Biochemist: The target is a nucleotide pyrophosphohydrolase from Microbacteriaceae, or possibly one domain of it: MTQDFATLNAHAMEVAAAYDDLSTKRIGRPWTNQEVALGFVGDVGDLAKIVMTLEGTRRIDGIGLEQLEHELCDAIWSCLVLADRFGIDIDEAFPRQMQDLVRHVSDLRADEASTDSATPAG

The starting design is a nanobody: EVQLVESGGGLVQPGGSLTLSCAASGFTVGDHLSAWYRQAPGKKRELVAGITDVGVTLYMDSVKGRFTISRDNAKNSVYLQMNSLRAEDTAVYYCATRRREGGIPVYVWGQGTLVTVSS

This is the structural model for those sequences.
């Protein structure tokens, strides 16, 4: 069974609301947009270190992929939260951006194919 | 045991300087996002400065150019250098670190250190 992107985004926002509740209890307010962004940079840092560890310490059994999964999910979650905070409809924007990029790459490959097929007679 | 202990607060005149220290024990501070927060009387706790595990820093606008957050991994410590202090910088300053427990982000807080800027 698969969930569509909008359903997954709605679940991400439920988690964000729960963290806002915890922050309100701890510091009297939800996180600011700057705090969410700072947390995202931290998530990216965690992700990068896990990737470097996997490349440099292949002996660490059972830790790499599960931790990589968690950090990838945290980074994605942070992007979804930021999109929501700034009023970006990400479940519409992301598929559209991917479609635009596919078309752009197709154009680039067609140009490269035309250049490659132009072989001078020797 | 996971712990953060702030020190270096005190009374200082306007224009003066202080260095706050945050010593971490029970975990490696350089592996995590760390931040300084402050809380003035009658106000909510606010972020002052943050430093990520990869060294990216962020400052609130009112302290940019005057405050510097840094980390010394050998001493397992985070610092806040405060220069050109003003009366409005008077607050209890808290060190915070975001750790993970079972993949879940958990914030650890110190007890706070009081900074008073007064003539």

How does it sit on the target?

Structural biologist: Every effect on binding I describe, like every structure, is computed rather than measured. With each chain numbered sequentially, the nanobody's CDR2 lies on a target helix at V41, G42 and G45. In CDR3, R98 and R100 reach an acidic target patch made of D43, D46, E71 and D74. The framework contributes too, with Y37 and L47 against target E35, and W109 against target R26 and I27.

Biochemist: What happens with D53->S, V56->I and R98->K together?

Structural biologist: The modelled interface improves greatly, and this mutant becomes the current lead. D53 paired with target K49 but sat near the like-charged D46; serine gives up the salt bridge and hydrogen-bonds to D46 instead. I56 still rests on target V41. K98 keeps the salt bridge to target D43 but loses the hydrogen bond to G39. Relief of charge repulsion is plausible, though no single substitution can take the credit.

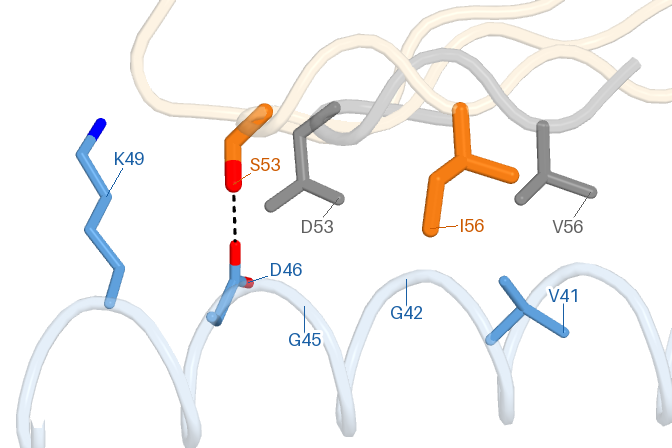
D53->S and V56->I near target V41, D46 and K49, with old side chains gray, new ones orange and target residues blue. Dashes in these pictures mark polar contacts in a single prediction; the description keeps to bonds found in a majority of the models.

Biochemist: What about adding T52->N and G103->F?

Structural biologist: That pair is predicted to be damaging. N52 gains a hydrogen bond to the backbone of target V41 but loses threonine's fit against G42, and binder L58 comes away from V41. F103 settles against target H70, which glycine only grazed. The new contacts apparently fail to offset the cost.

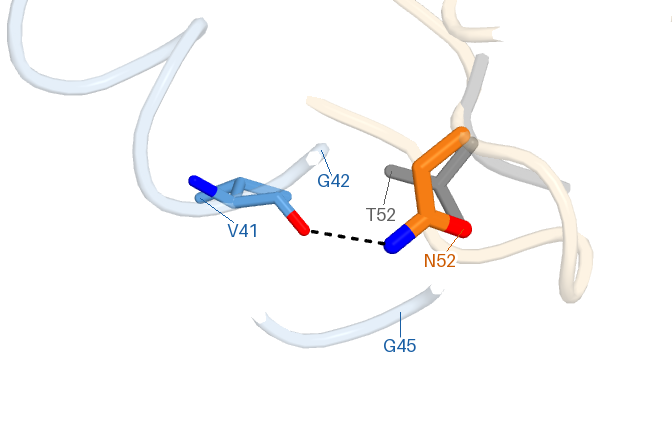
T52->N beside target V41, G42 and G45.

Biochemist: And G30->W, D31->W and Y107->V?

Structural biologist: The modelled interface deteriorates. W30 makes hardly any contact, while binder position 31 trades a salt bridge with target K49 for contact with target I60. V107 loses the tyrosine's packing against target W31. Either loss could matter.

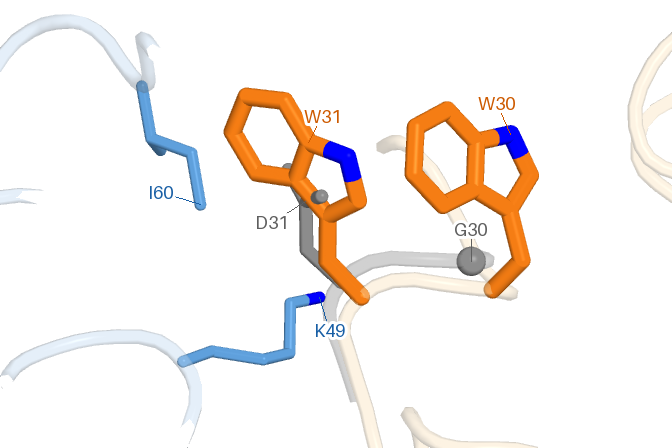
G30->W and D31->W with target K49 and I60.

Biochemist: How does T52->N fare alongside V54->A?

Structural biologist: It is predicted to be severely damaging. In the current lead, T52 covers target V41 and G42, and V54 covers G45 and K49. The mutant cannot be placed reliably, so a spoiled fit along that helix is only an inference.

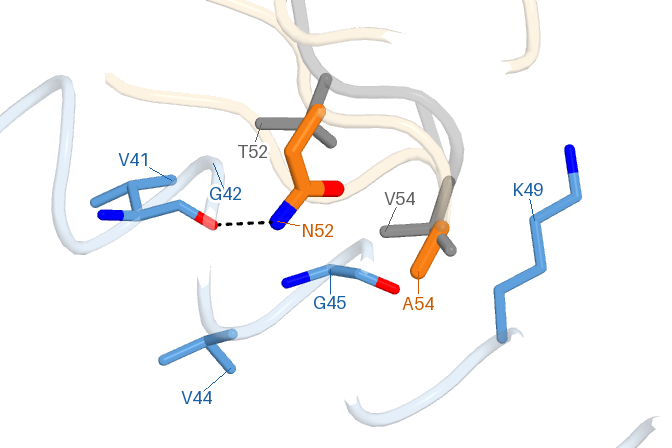
T52->N and V54->A near target V41, G42, G45 and K49.

Biochemist: What does R100->Y do alone?

Structural biologist: The modelled interface deteriorates sharply. Arginine forms salt bridges with target D43, E71 and D74. Tyrosine hydrogen-bonds to D43 and D74 but is neutral, which suggests that these clustered carboxylates need a positive partner.

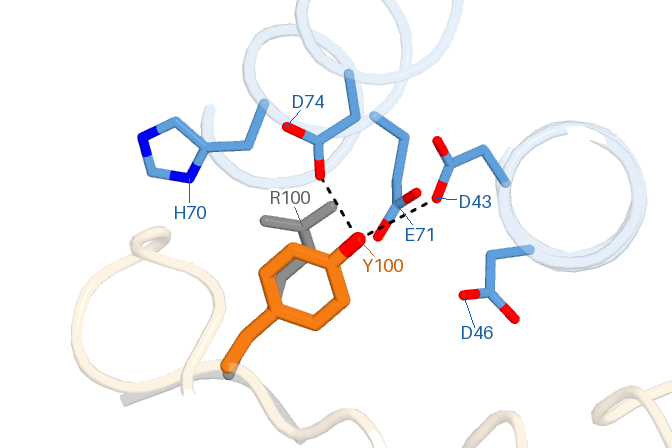
R100->Y among target D43, D46, E71 and D74.

Biochemist: Suppose we combine S53->W and P105->M.

Structural biologist: The combination is predicted to be very damaging. S53 hydrogen-bonds to target D46, while P105 only brushes target Y19 and D74. Tryptophan may be too bulky beside the helix, but without a dependable model of the complex I cannot assign blame.

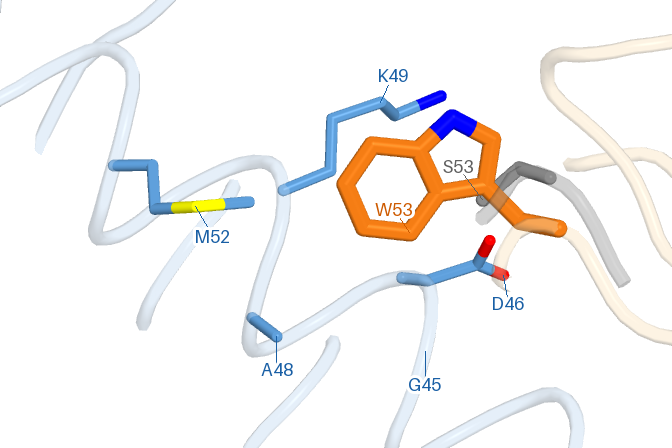
S53->W near target G45, D46 and K49.

Biochemist: How about L33->F with L58->I?

Structural biologist: The modelled interface deteriorates badly, and the nanobody's placement becomes uncertain. Both leucines touch target L38, and L58 also meets V41. The replacements remain hydrophobic, so shape probably matters at one or both sites.

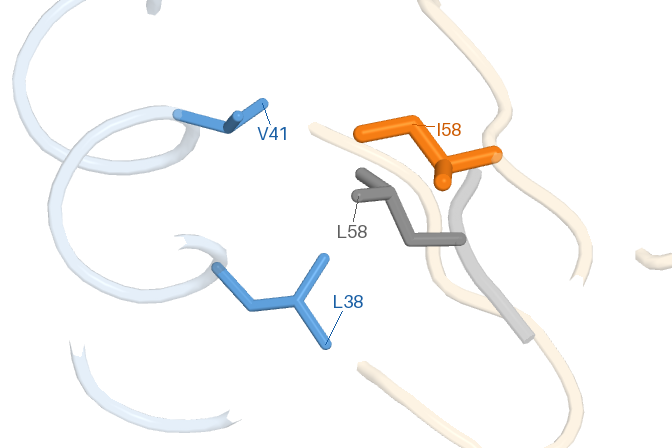
L58->I beside target L38 and V41.

Biochemist: And G103->N?

Structural biologist: It is predicted to be tolerated, with essentially no change, so the current lead stays. Asparagine makes fuller contact with target H70 than glycine does, but that seems to count for little.

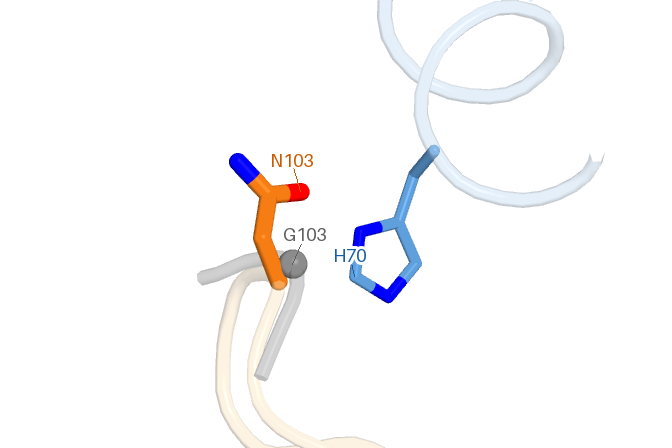
G103->N next to target H70.

Biochemist: What comes of S53->R?

Structural biologist: This substitution is predicted to be highly damaging. Arginine might seem a natural partner for target D46, serine's hydrogen-bond partner, yet no trustworthy arrangement emerges. Its bulk, or its charge near target K49, may be responsible.

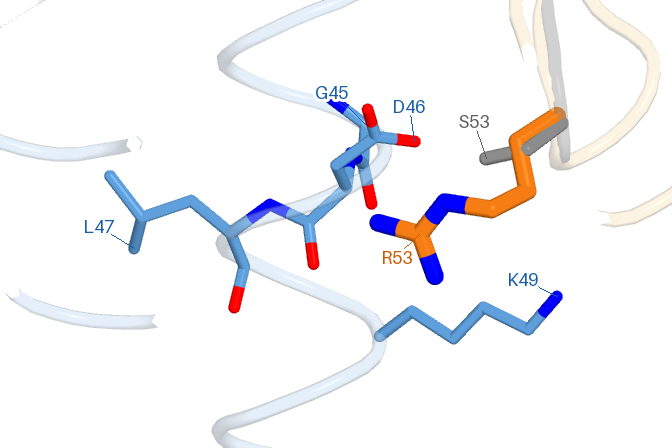
S53->R laid onto the earlier design's pose, near target G45, D46 and K49.

Biochemist: What about L58->V and K98->N?

Structural biologist: Together they make the modelled interface deteriorate steeply, leaving no reliable contacts to inspect. Valine has less reach toward target L38 and V41, and asparagine cannot replace lysine's salt bridge to target D43. Both could contribute.

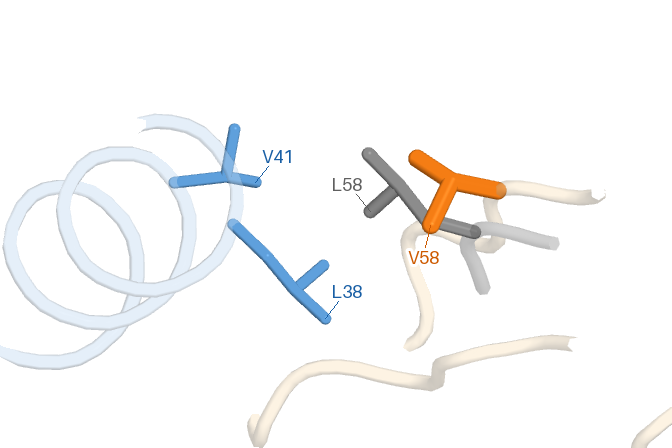
L58->V with target L38 and V41.

Biochemist: And T52->D?

Structural biologist: That is predicted to be strongly damaging, and the binding geometry is unresolved. Threonine lies against target V41 and G42, where a carboxylate would probably shed water without finding a compensating charge.

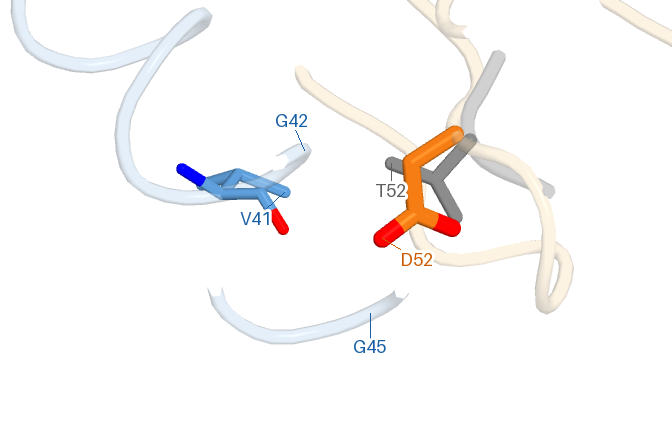
T52->D near target V41, G42 and G45.

Biochemist: What happens with K98->R and R100->K?

Structural biologist: The modelled interface improves, making this mutant the current lead. R98 retains the salt bridge to target D43 and recovers the hydrogen bond to the G39 backbone. K100 preserves the bridges to target D43, E71 and D74, although binder D31 loses its pairing with target K49. The recovered bond may help, but this mutant cannot separate the two substitutions.

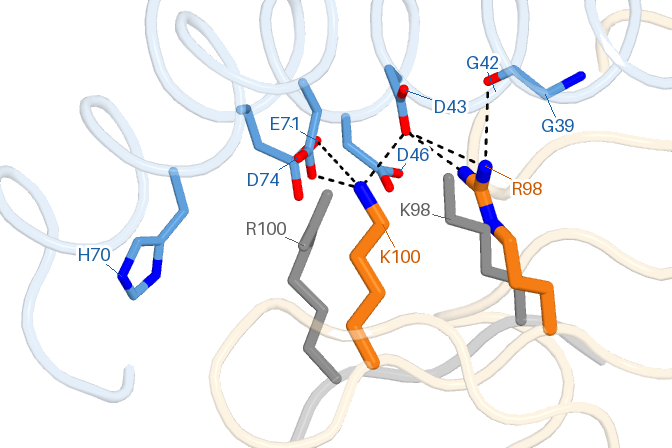
K98->R and R100->K with target G39, D43, E71 and D74.

Biochemist: How does L58->E fare on that background?

Structural biologist: It is predicted to be damaging. Glutamate still touches target L38 but loses leucine's contact with V41, and binder M60 parts from target Q34. A charged side chain probably suits this hydrophobic patch poorly.

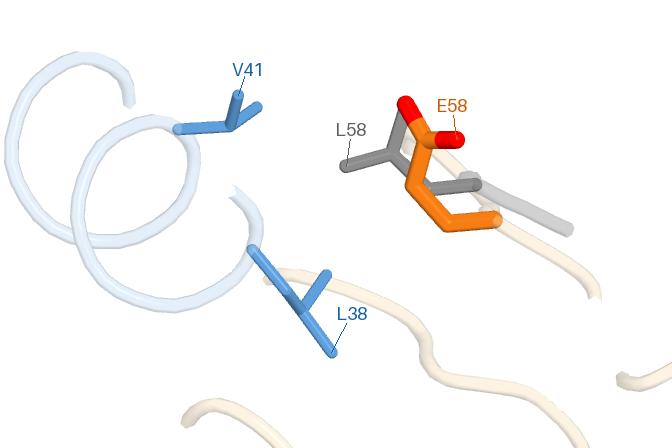
L58->E beside target L38 and V41.

Biochemist: And L33->Y with S53->H?

Structural biologist: The modelled interface deteriorates drastically, with no credible placement for the nanobody. Larger rings replace the leucine on target L38 and the serine bonded to target D46. Crowding at either site is possible.

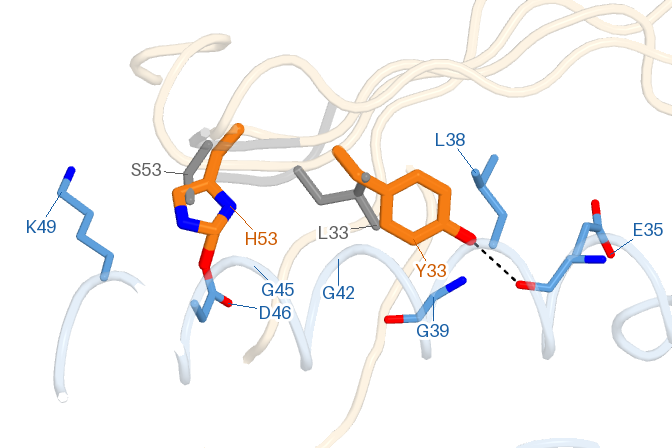
L33->Y and S53->H near target L38, G42, D46 and K49.

Biochemist: What does I56->V do?

Structural biologist: The modelled interface is about unchanged, and the current lead keeps I56. Both side chains rest on target V41, so isoleucine's extra carbon appears dispensable.

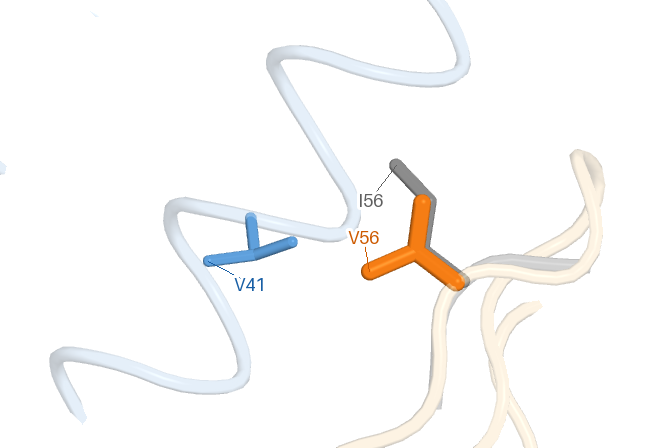
I56->V next to target V41.

Biochemist: How about P105->Y?

Structural biologist: It is predicted to be advantageous and joins the current lead. Proline leans only on target Y19. Tyrosine contacts target Y19, W31, D74 and W77, and adds a hydrogen bond to D43 and a backbone hydrogen bond with Y19. A ring tipped with a hydroxyl seems well suited to this mix of aromatic and acidic residues.

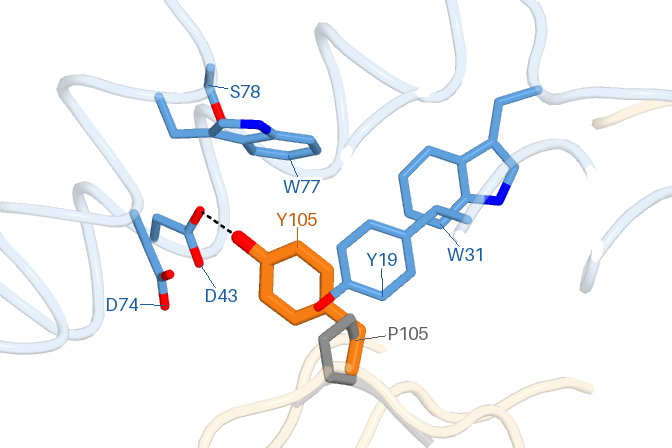
P105->Y among target Y19, W31, D43, D74 and W77.

Biochemist: And R98->K by itself?

Structural biologist: Here it is predicted to be severely damaging, so R98 stays. Lysine loses both the salt bridge to target D43 and the hydrogen bond to G39. Binder K100 also lets go of target E71, and binder Y105 of target W77. Lysine does reach D43 in an earlier lead, so its fit probably depends on its CDR3 neighbors.

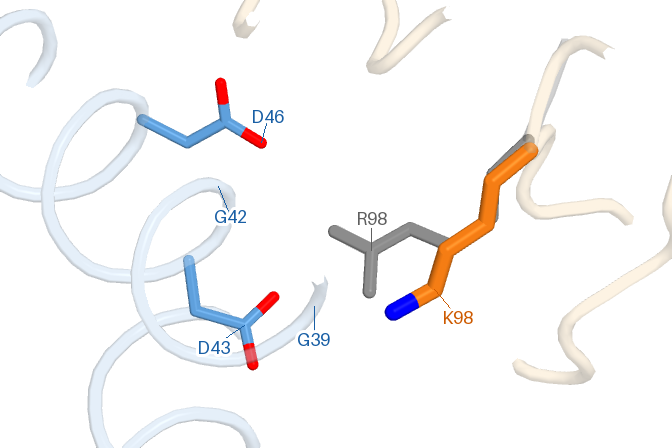
R98->K near target G39, G42, D43 and D46.

Biochemist: Which design comes out best overall?

Structural biologist: The one carrying D53->S, V56->I, R100->K and P105->Y. Its interface is confidently modelled and greatly improved over the start: EVQLVESGGGLVQPGGSLTLSCAASGFTVGDHLSAWYRQAPGKKRELVAGITSVGITLYMDSVKGRFTISRDNAKNSVYLQMNSLRAEDTAVYYCATRRKEGGIYVYVWGQGTLVTVSS

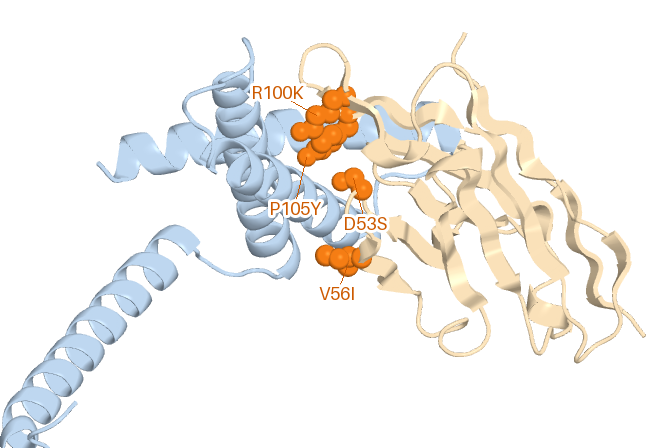
The final complex, with the target pale blue, the binder pale orange and side chains that differ from the start as orange spheres.

Biochemist: So what does this target want from a binder?

Structural biologist: The predictions favor positive charge in CDR3 facing the acidic patch: arginine at 98 for target D43 and G39, and a basic residue at 100, lysine in the best design, for target E71 and D74. They also favor tyrosine at 105, among the target's aromatic rings.

Along the helix, they favor compact, uncharged T52 and S53, with hydrophobic L33, V54 and L58, and either valine or isoleucine at 56. Binder Y107 and the framework's Y37, L47 and W109 supply further contacts, though none is tested alone.

They argue against acids at 52 or 58, a neutral tyrosine at 100, and assuming that lysine can stand in for arginine at 98. Large side chains at 53 and aromatics at 33 also look risky, although most of that evidence comes from combined substitutions.